Client: The target is a stress-response A/B barrel domain-containing protein from Porphyromonas, possibly just one domain of it: MIRHIVMFKLKEELSERDLTDIISRAKTELEALVPKIDVLRDLKVYTNVNPKEEYHFSLIADLDKFEDVEVYALHPDHMAIVTGLIKPNLAKRACVDIVV

The starting binder is a nanobody: DVQLQASGGGSVQAGGSLRLSCVASQNVDSFMFVGWYRQVPGSQRERVALIIKEYLEYAGSVEGRFTISRDNAKNSIYLQMNNLKPEDSAVYYCRAYEGKSYWGQGTQVTVSS

How does it sit?

Consultant: All structures and outcomes here are computational predictions, not experimental measurements. Numbering is sequential along each chain, not by an antibody scheme.

The nanobody covers a mostly helical patch. In CDR1, Met32 rests on target His75 and Pro76, and Phe33 on target Leu74. In CDR2, Leu50, Ile52, Lys53, Tyr55 and Glu57 together cover target Leu74, Pro76, Met79 and Ala80. Target Glu70 forms a hydrogen bond with framework Tyr37 and salt bridges with framework Arg47 and CDR3 Arg95. Arg47 also touches target Leu74, and CDR3 Tyr97 meets target Val71.

Client: What does Phe33Arg do to the binder?

Consultant: It is disfavored by the calculation. The ring on target Leu74 is gone, and the nanobody adopts a different pose. There the arginine pairs with target Asp38 and hydrogen-bonds to the backbone of target Val34, Ile37, Asp38 and Leu40. The charge finds partners, but away from the original patch.

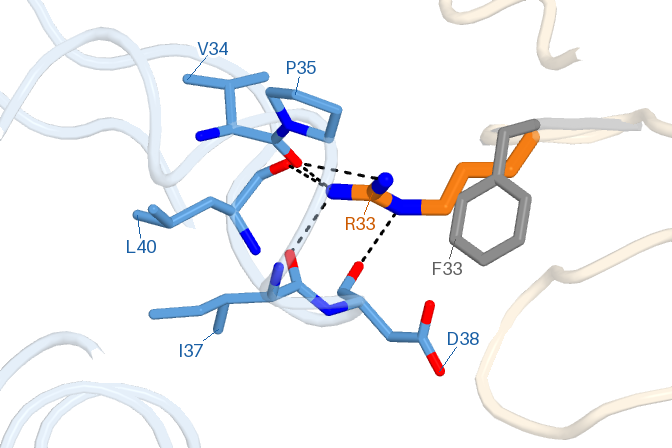
Phe33Arg near target Val34, Ile37, Asp38 and Leu40, with the old binder overlaid on the new pose, the old side chain gray, the new orange and target residues blue. Each close-up shows one of several predicted models, with close polar atoms joined by dashes; the discussion ignores those that don't recur across predictions.

Client: And Tyr55Thr, in CDR2?

Consultant: A large predicted loss. Tyrosine lies against target Met79 and Ala80, whereas the mutant has no reliable placement. Threonine is probably too short to cover that surface.

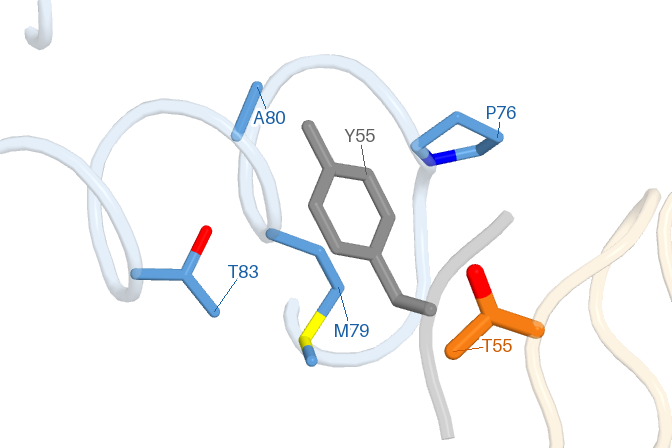
Tyr55Thr beside target Pro76, Met79, Ala80 and Thr83.

Client: What about Leu50Ser?

Consultant: The predicted effect is positive, and this becomes the working design. Both side chains touch target Leu74, so the contacts offer no clear explanation. A smaller residue may let its neighbors settle closer: binder Phe33 now also reaches target Val71, Tyr55 reaches target Thr83, and Glu57 pairs with target Lys87.

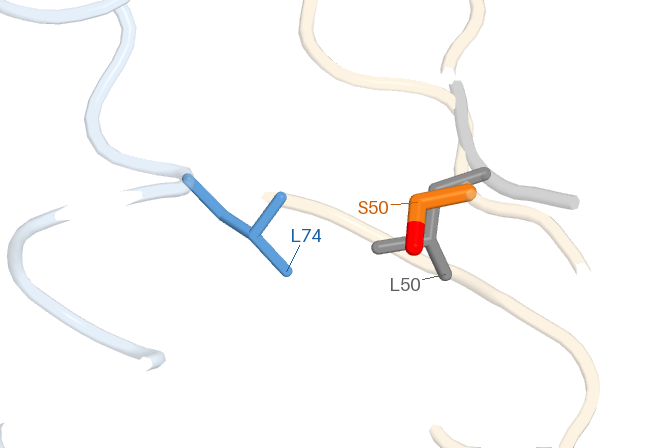
Leu50Ser beside target Leu74.

Client: With Ser50 in place, how does Phe33Ser fare?

Consultant: It is strongly disfavored by the calculation. Phenylalanine spans target Val71 and Leu74, and with serine no dependable pose emerges. A small polar group presumably leaves those hydrophobic side chains uncovered.

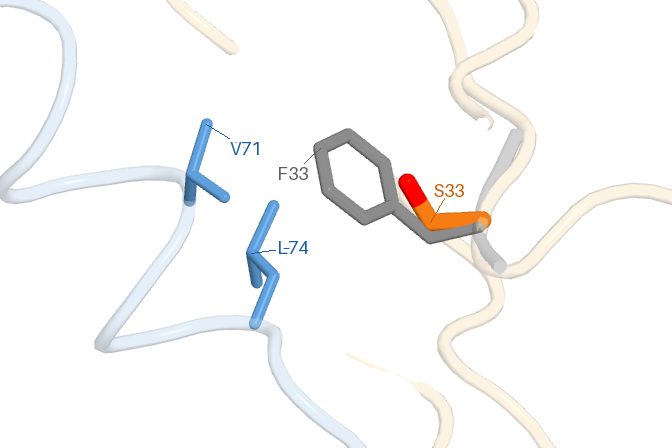
Phe33Ser overlaid on the earlier pose, by target Val71 and Leu74.

Client: Tyr55Phe?

Consultant: The predicted effect is neutral, so the working design keeps tyrosine. Either ring sits on target Met79, Ala80 and Thr83, suggesting that the hydroxyl adds little.

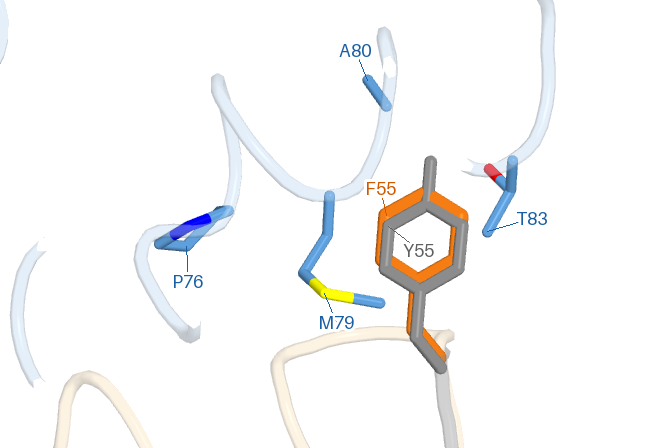
Tyr55Phe with target Pro76, Met79, Ala80 and Thr83.

Client: What happens with Met32Tyr, in CDR1?

Consultant: That mutant is much less likely to bind, by the model. Methionine fits against target His75 and Pro76, but with tyrosine the docking becomes uncertain. A rigid ring may not follow the contour as a flexible chain can.

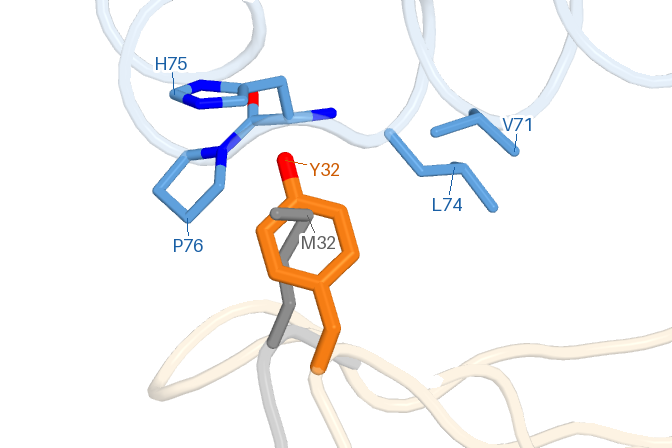
Met32Tyr near target Val71, Leu74, His75 and Pro76.

Client: And Phe33Arg, now on the Ser50 background?

Consultant: The predicted effect is strongly negative. The ring's contacts with target Val71 and Leu74 are given up, and this time no convincing alternative pose appears. A charged group seems poorly suited to that nonpolar spot.

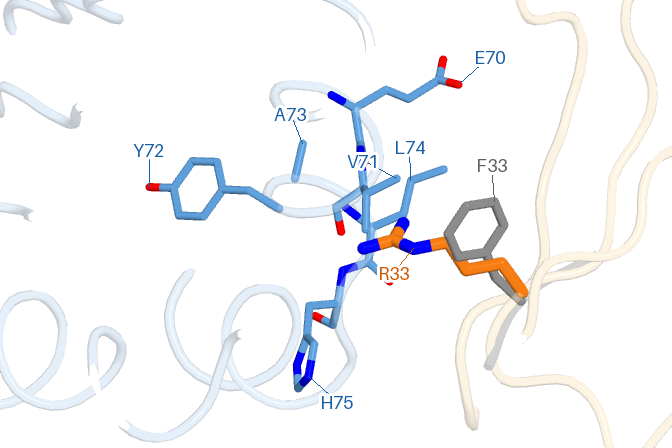
Phe33Arg overlaid on the earlier pose, along target Glu70 to His75.

Client: How about Glu57Tyr?

Consultant: It is predicted to destabilize the complex considerably. Glutamate touches target Met79 and forms a salt bridge with target Lys87, while tyrosine makes no lasting contact. Both the lost charge and the added bulk could contribute.

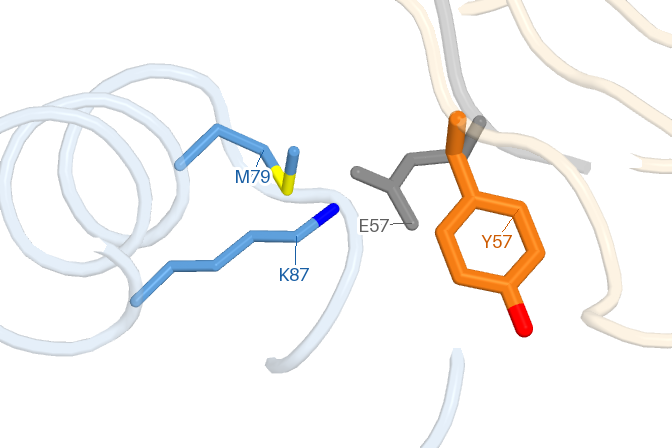
Glu57Tyr with target Met79 and Lys87.

Client: What if Phe33Ile, Ser50Asp, Ile52Met and Glu57Ala come together?

Consultant: A large predicted loss. The original residues cover target Val71, Leu74, Pro76 and Met79 and pair with target Lys87; the mutant cannot be placed with confidence. Putting a charge beside target Leu74 or removing the salt bridge might hurt, but no swap can be singled out.

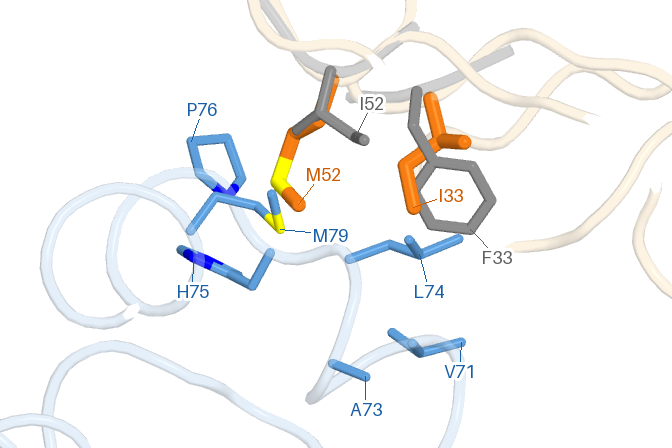
Ile52Met and Phe33Ile overlaid on the earlier pose, near target Val71, Leu74, Pro76 and Met79.

Client: Tyr55Asn?

Consultant: The calculation disfavors it heavily. The ring on target Met79, Ala80 and Thr83 gives way to a short amide, and the pose becomes unreliable. Taken with threonine and phenylalanine, this suggests the position needs a broad nonpolar face.

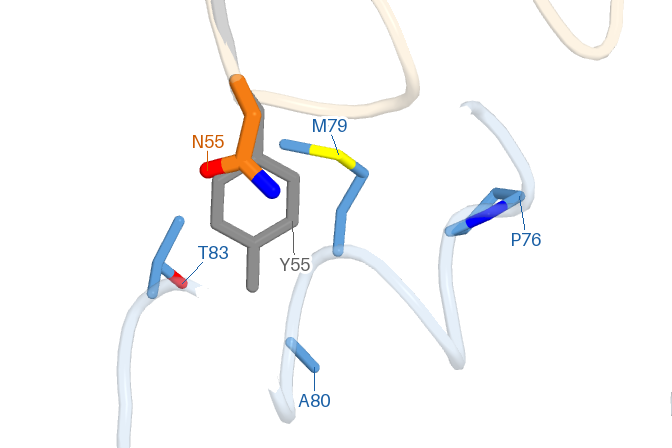
Tyr55Asn overlaid on the earlier pose, by target Pro76, Met79, Ala80 and Thr83.

Client: What does Phe33Tyr do?

Consultant: The mutant is far less likely to bind, by the model. Tyrosine keeps target Leu74 but loses target Val71, and binder Ser50 slips off target Leu74. The extra hydroxyl may crowd the site or be buried without a partner.

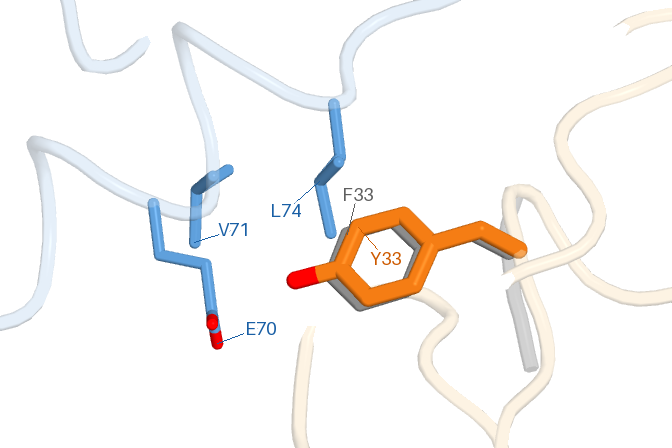
Phe33Tyr with target Glu70, Val71 and Leu74.

Client: And Glu57Asp?

Consultant: It is favored by the calculation, so Asp57 joins Ser50 in the working design. Aspartate keeps the negative charge on a shorter chain and still touches target Met79. The salt bridge to target Lys87 is absent in this structure, so the contacts leave the predicted gain unexplained.

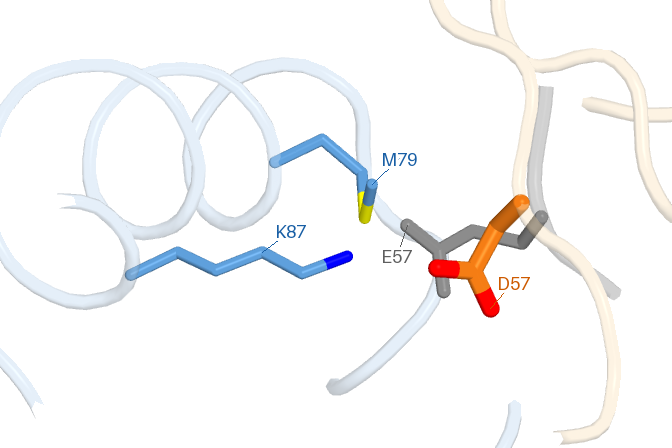
Glu57Asp with target Met79 and Lys87.

Client: How does Ile52Trp fare?

Consultant: It is predicted to destabilize the complex severely. Isoleucine nestles among target Leu74, Pro76 and Met79, while tryptophan yields no trustworthy arrangement. Its double ring is probably too large for that space.

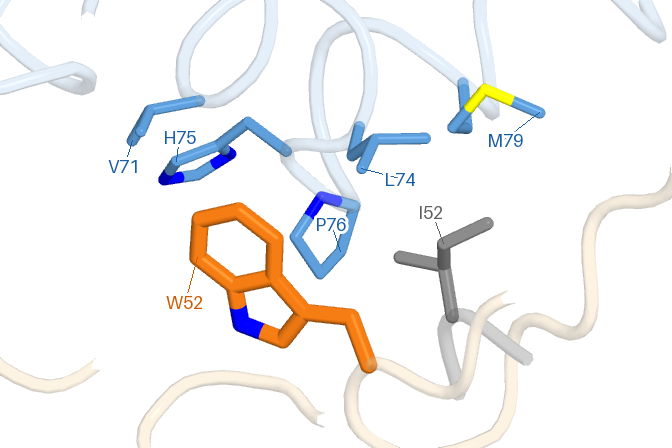
Ile52Trp among target Val71, Leu74, His75, Pro76 and Met79.

Client: What about Val34Ile, Tyr55Phe, Arg95Lys and Glu98Lys together?

Consultant: A predicted gain, and the whole set enters the working design. Phe55 keeps target Met79, Ala80 and Thr83, and Lys95 preserves the salt bridge to target Glu70. Binder positions 34 and 98 make no steady target contact before or after. Elsewhere, binder Met32 gains target Val71 and Phe33 gains target Glu70, suggesting a small adjustment in fit. Tyr55Phe was neutral alone on an earlier background, and credit cannot go to any one swap.

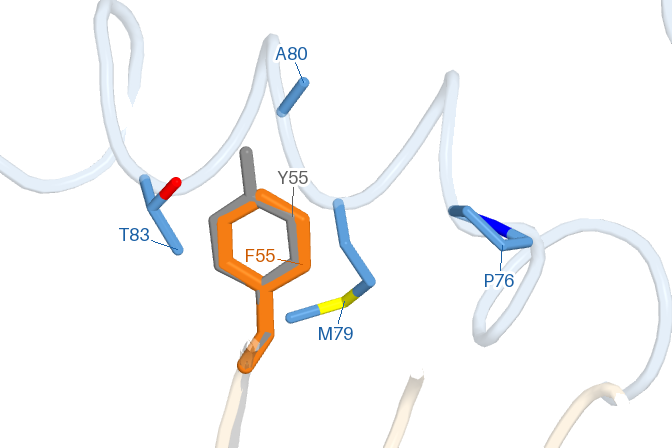
Tyr55Phe with target Pro76, Met79, Ala80 and Thr83.

Client: And Met32Gly with Ser50Leu, Phe55Tyr and Lys95Arg?

Consultant: The predicted effect is strongly negative, with no credible pose. Glycine removes the side chain lying on target Val71, His75 and Pro76. The other swaps restore starting residues at sites facing target Leu74, Met79 and Glu70, so glycine need not be the sole cause.

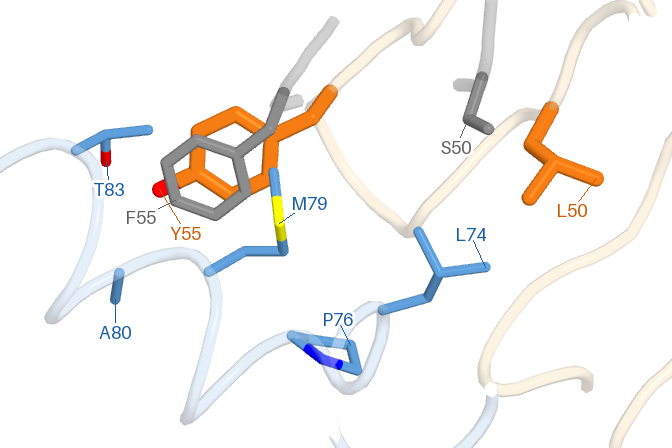
Phe55Tyr and Ser50Leu near target Leu74, Pro76, Met79, Ala80 and Thr83.

Client: What about Ser50Leu, Phe55Tyr and Lys95Arg with Glu54Gln instead?

Consultant: This is also much less likely to bind, by the model. Leu50 presses on target Leu74, which serine only grazes, and Tyr55 keeps target Met79 but loses Ala80 and Thr83. Binder position 54 has no steady contact either way. Arg95 keeps the bridge to target Glu70 and binder Arg47 regains one, but binder Phe33 leaves Glu70, and Asp57 loses target Met79 and Lys87, both of which it reaches in the working design. The bulkier leucine may shift CDR2, though the swaps cannot be separated.

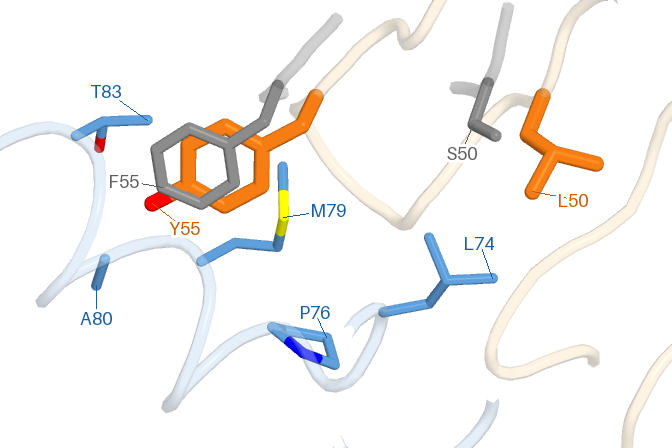
Phe55Tyr and Ser50Leu beside target Leu74, Pro76, Met79, Ala80 and Thr83.

Client: How do Phe33Leu, Ile52Tyr, Asp57Asn and Tyr97Glu do as a set?

Consultant: The calculation strongly disfavors them, and the binder's position is unresolved. They alter the packing around target Leu74, remove the charge facing target Lys87, and replace the ring on target Val71 with an acid. Any of these could contribute.

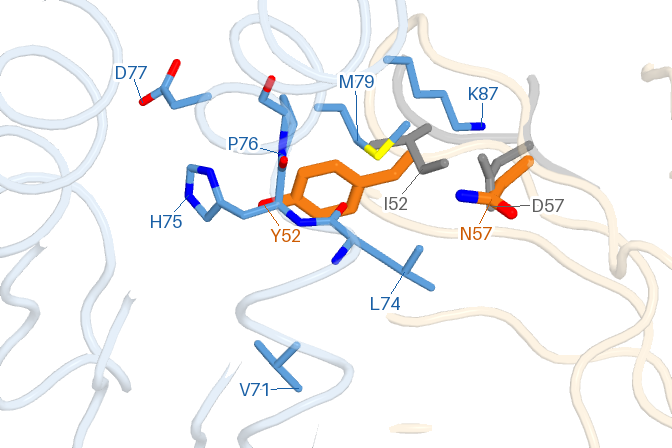
Ile52Tyr and Asp57Asn overlaid on the earlier pose, near target Leu74, Pro76, Met79 and Lys87.

Client: And Met32Arg?

Consultant: A large predicted loss. Methionine covers target Val71, His75 and Pro76, and with arginine no firm pose is found. Arginine is flexible too, but like tyrosine it is larger and more polar, which may be what this site rejects.

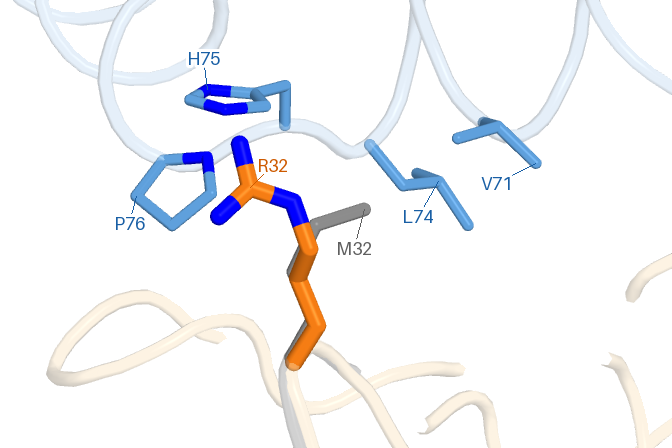
Met32Arg overlaid on the earlier pose, by target Val71, Leu74, His75 and Pro76.

Client: Which design comes out best overall?

Consultant: The one carrying Val34Ile, Leu50Ser, Tyr55Phe, Glu57Asp, Arg95Lys and Glu98Lys. It has a confidently modelled interface and a large predicted gain over the start: DVQLQASGGGSVQAGGSLRLSCVASQNVDSFMFIGWYRQVPGSQRERVASIIKEFLDYAGSVEGRFTISRDNAKNSIYLQMNNLKPEDSAVYYCKAYKGKSYWGQGTQVTVSS

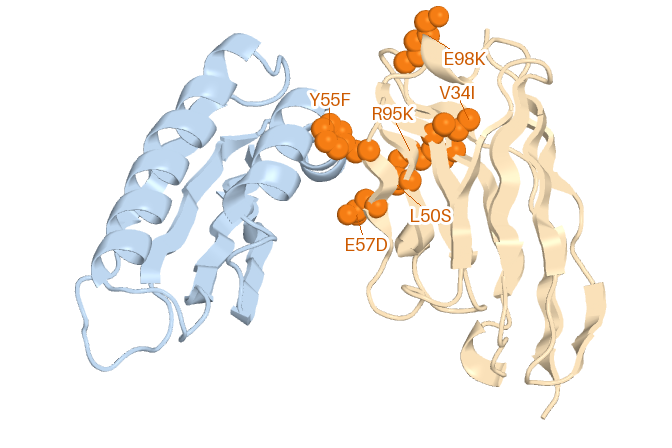
The whole final complex, with the target pale blue, the binder pale orange and side chains that differ from the start as orange spheres.

Client: So what does this target want from a binder?

Consultant: The predictions favor closely fitted nonpolar side chains over target Val71, Leu74, Pro76 and Met79. On the binder, that means flexible methionine at 32, phenylalanine at 33, compact isoleucine at 52, and an aromatic ring at 55, with or without a hydroxyl. Small serine is preferred to leucine at 50.

Around that core, they favor an acid at binder position 57, near target Lys87, with aspartate ahead of glutamate. The best design also meets target Glu70 with Lys95 and Tyr37, and target Val71 with Tyr97, though none of these is tested alone.

The predictions argue against bulkier residues at binder positions 32, 52 and 57, short polar ones at 33 and 55, and a charge or even an added hydroxyl at 33.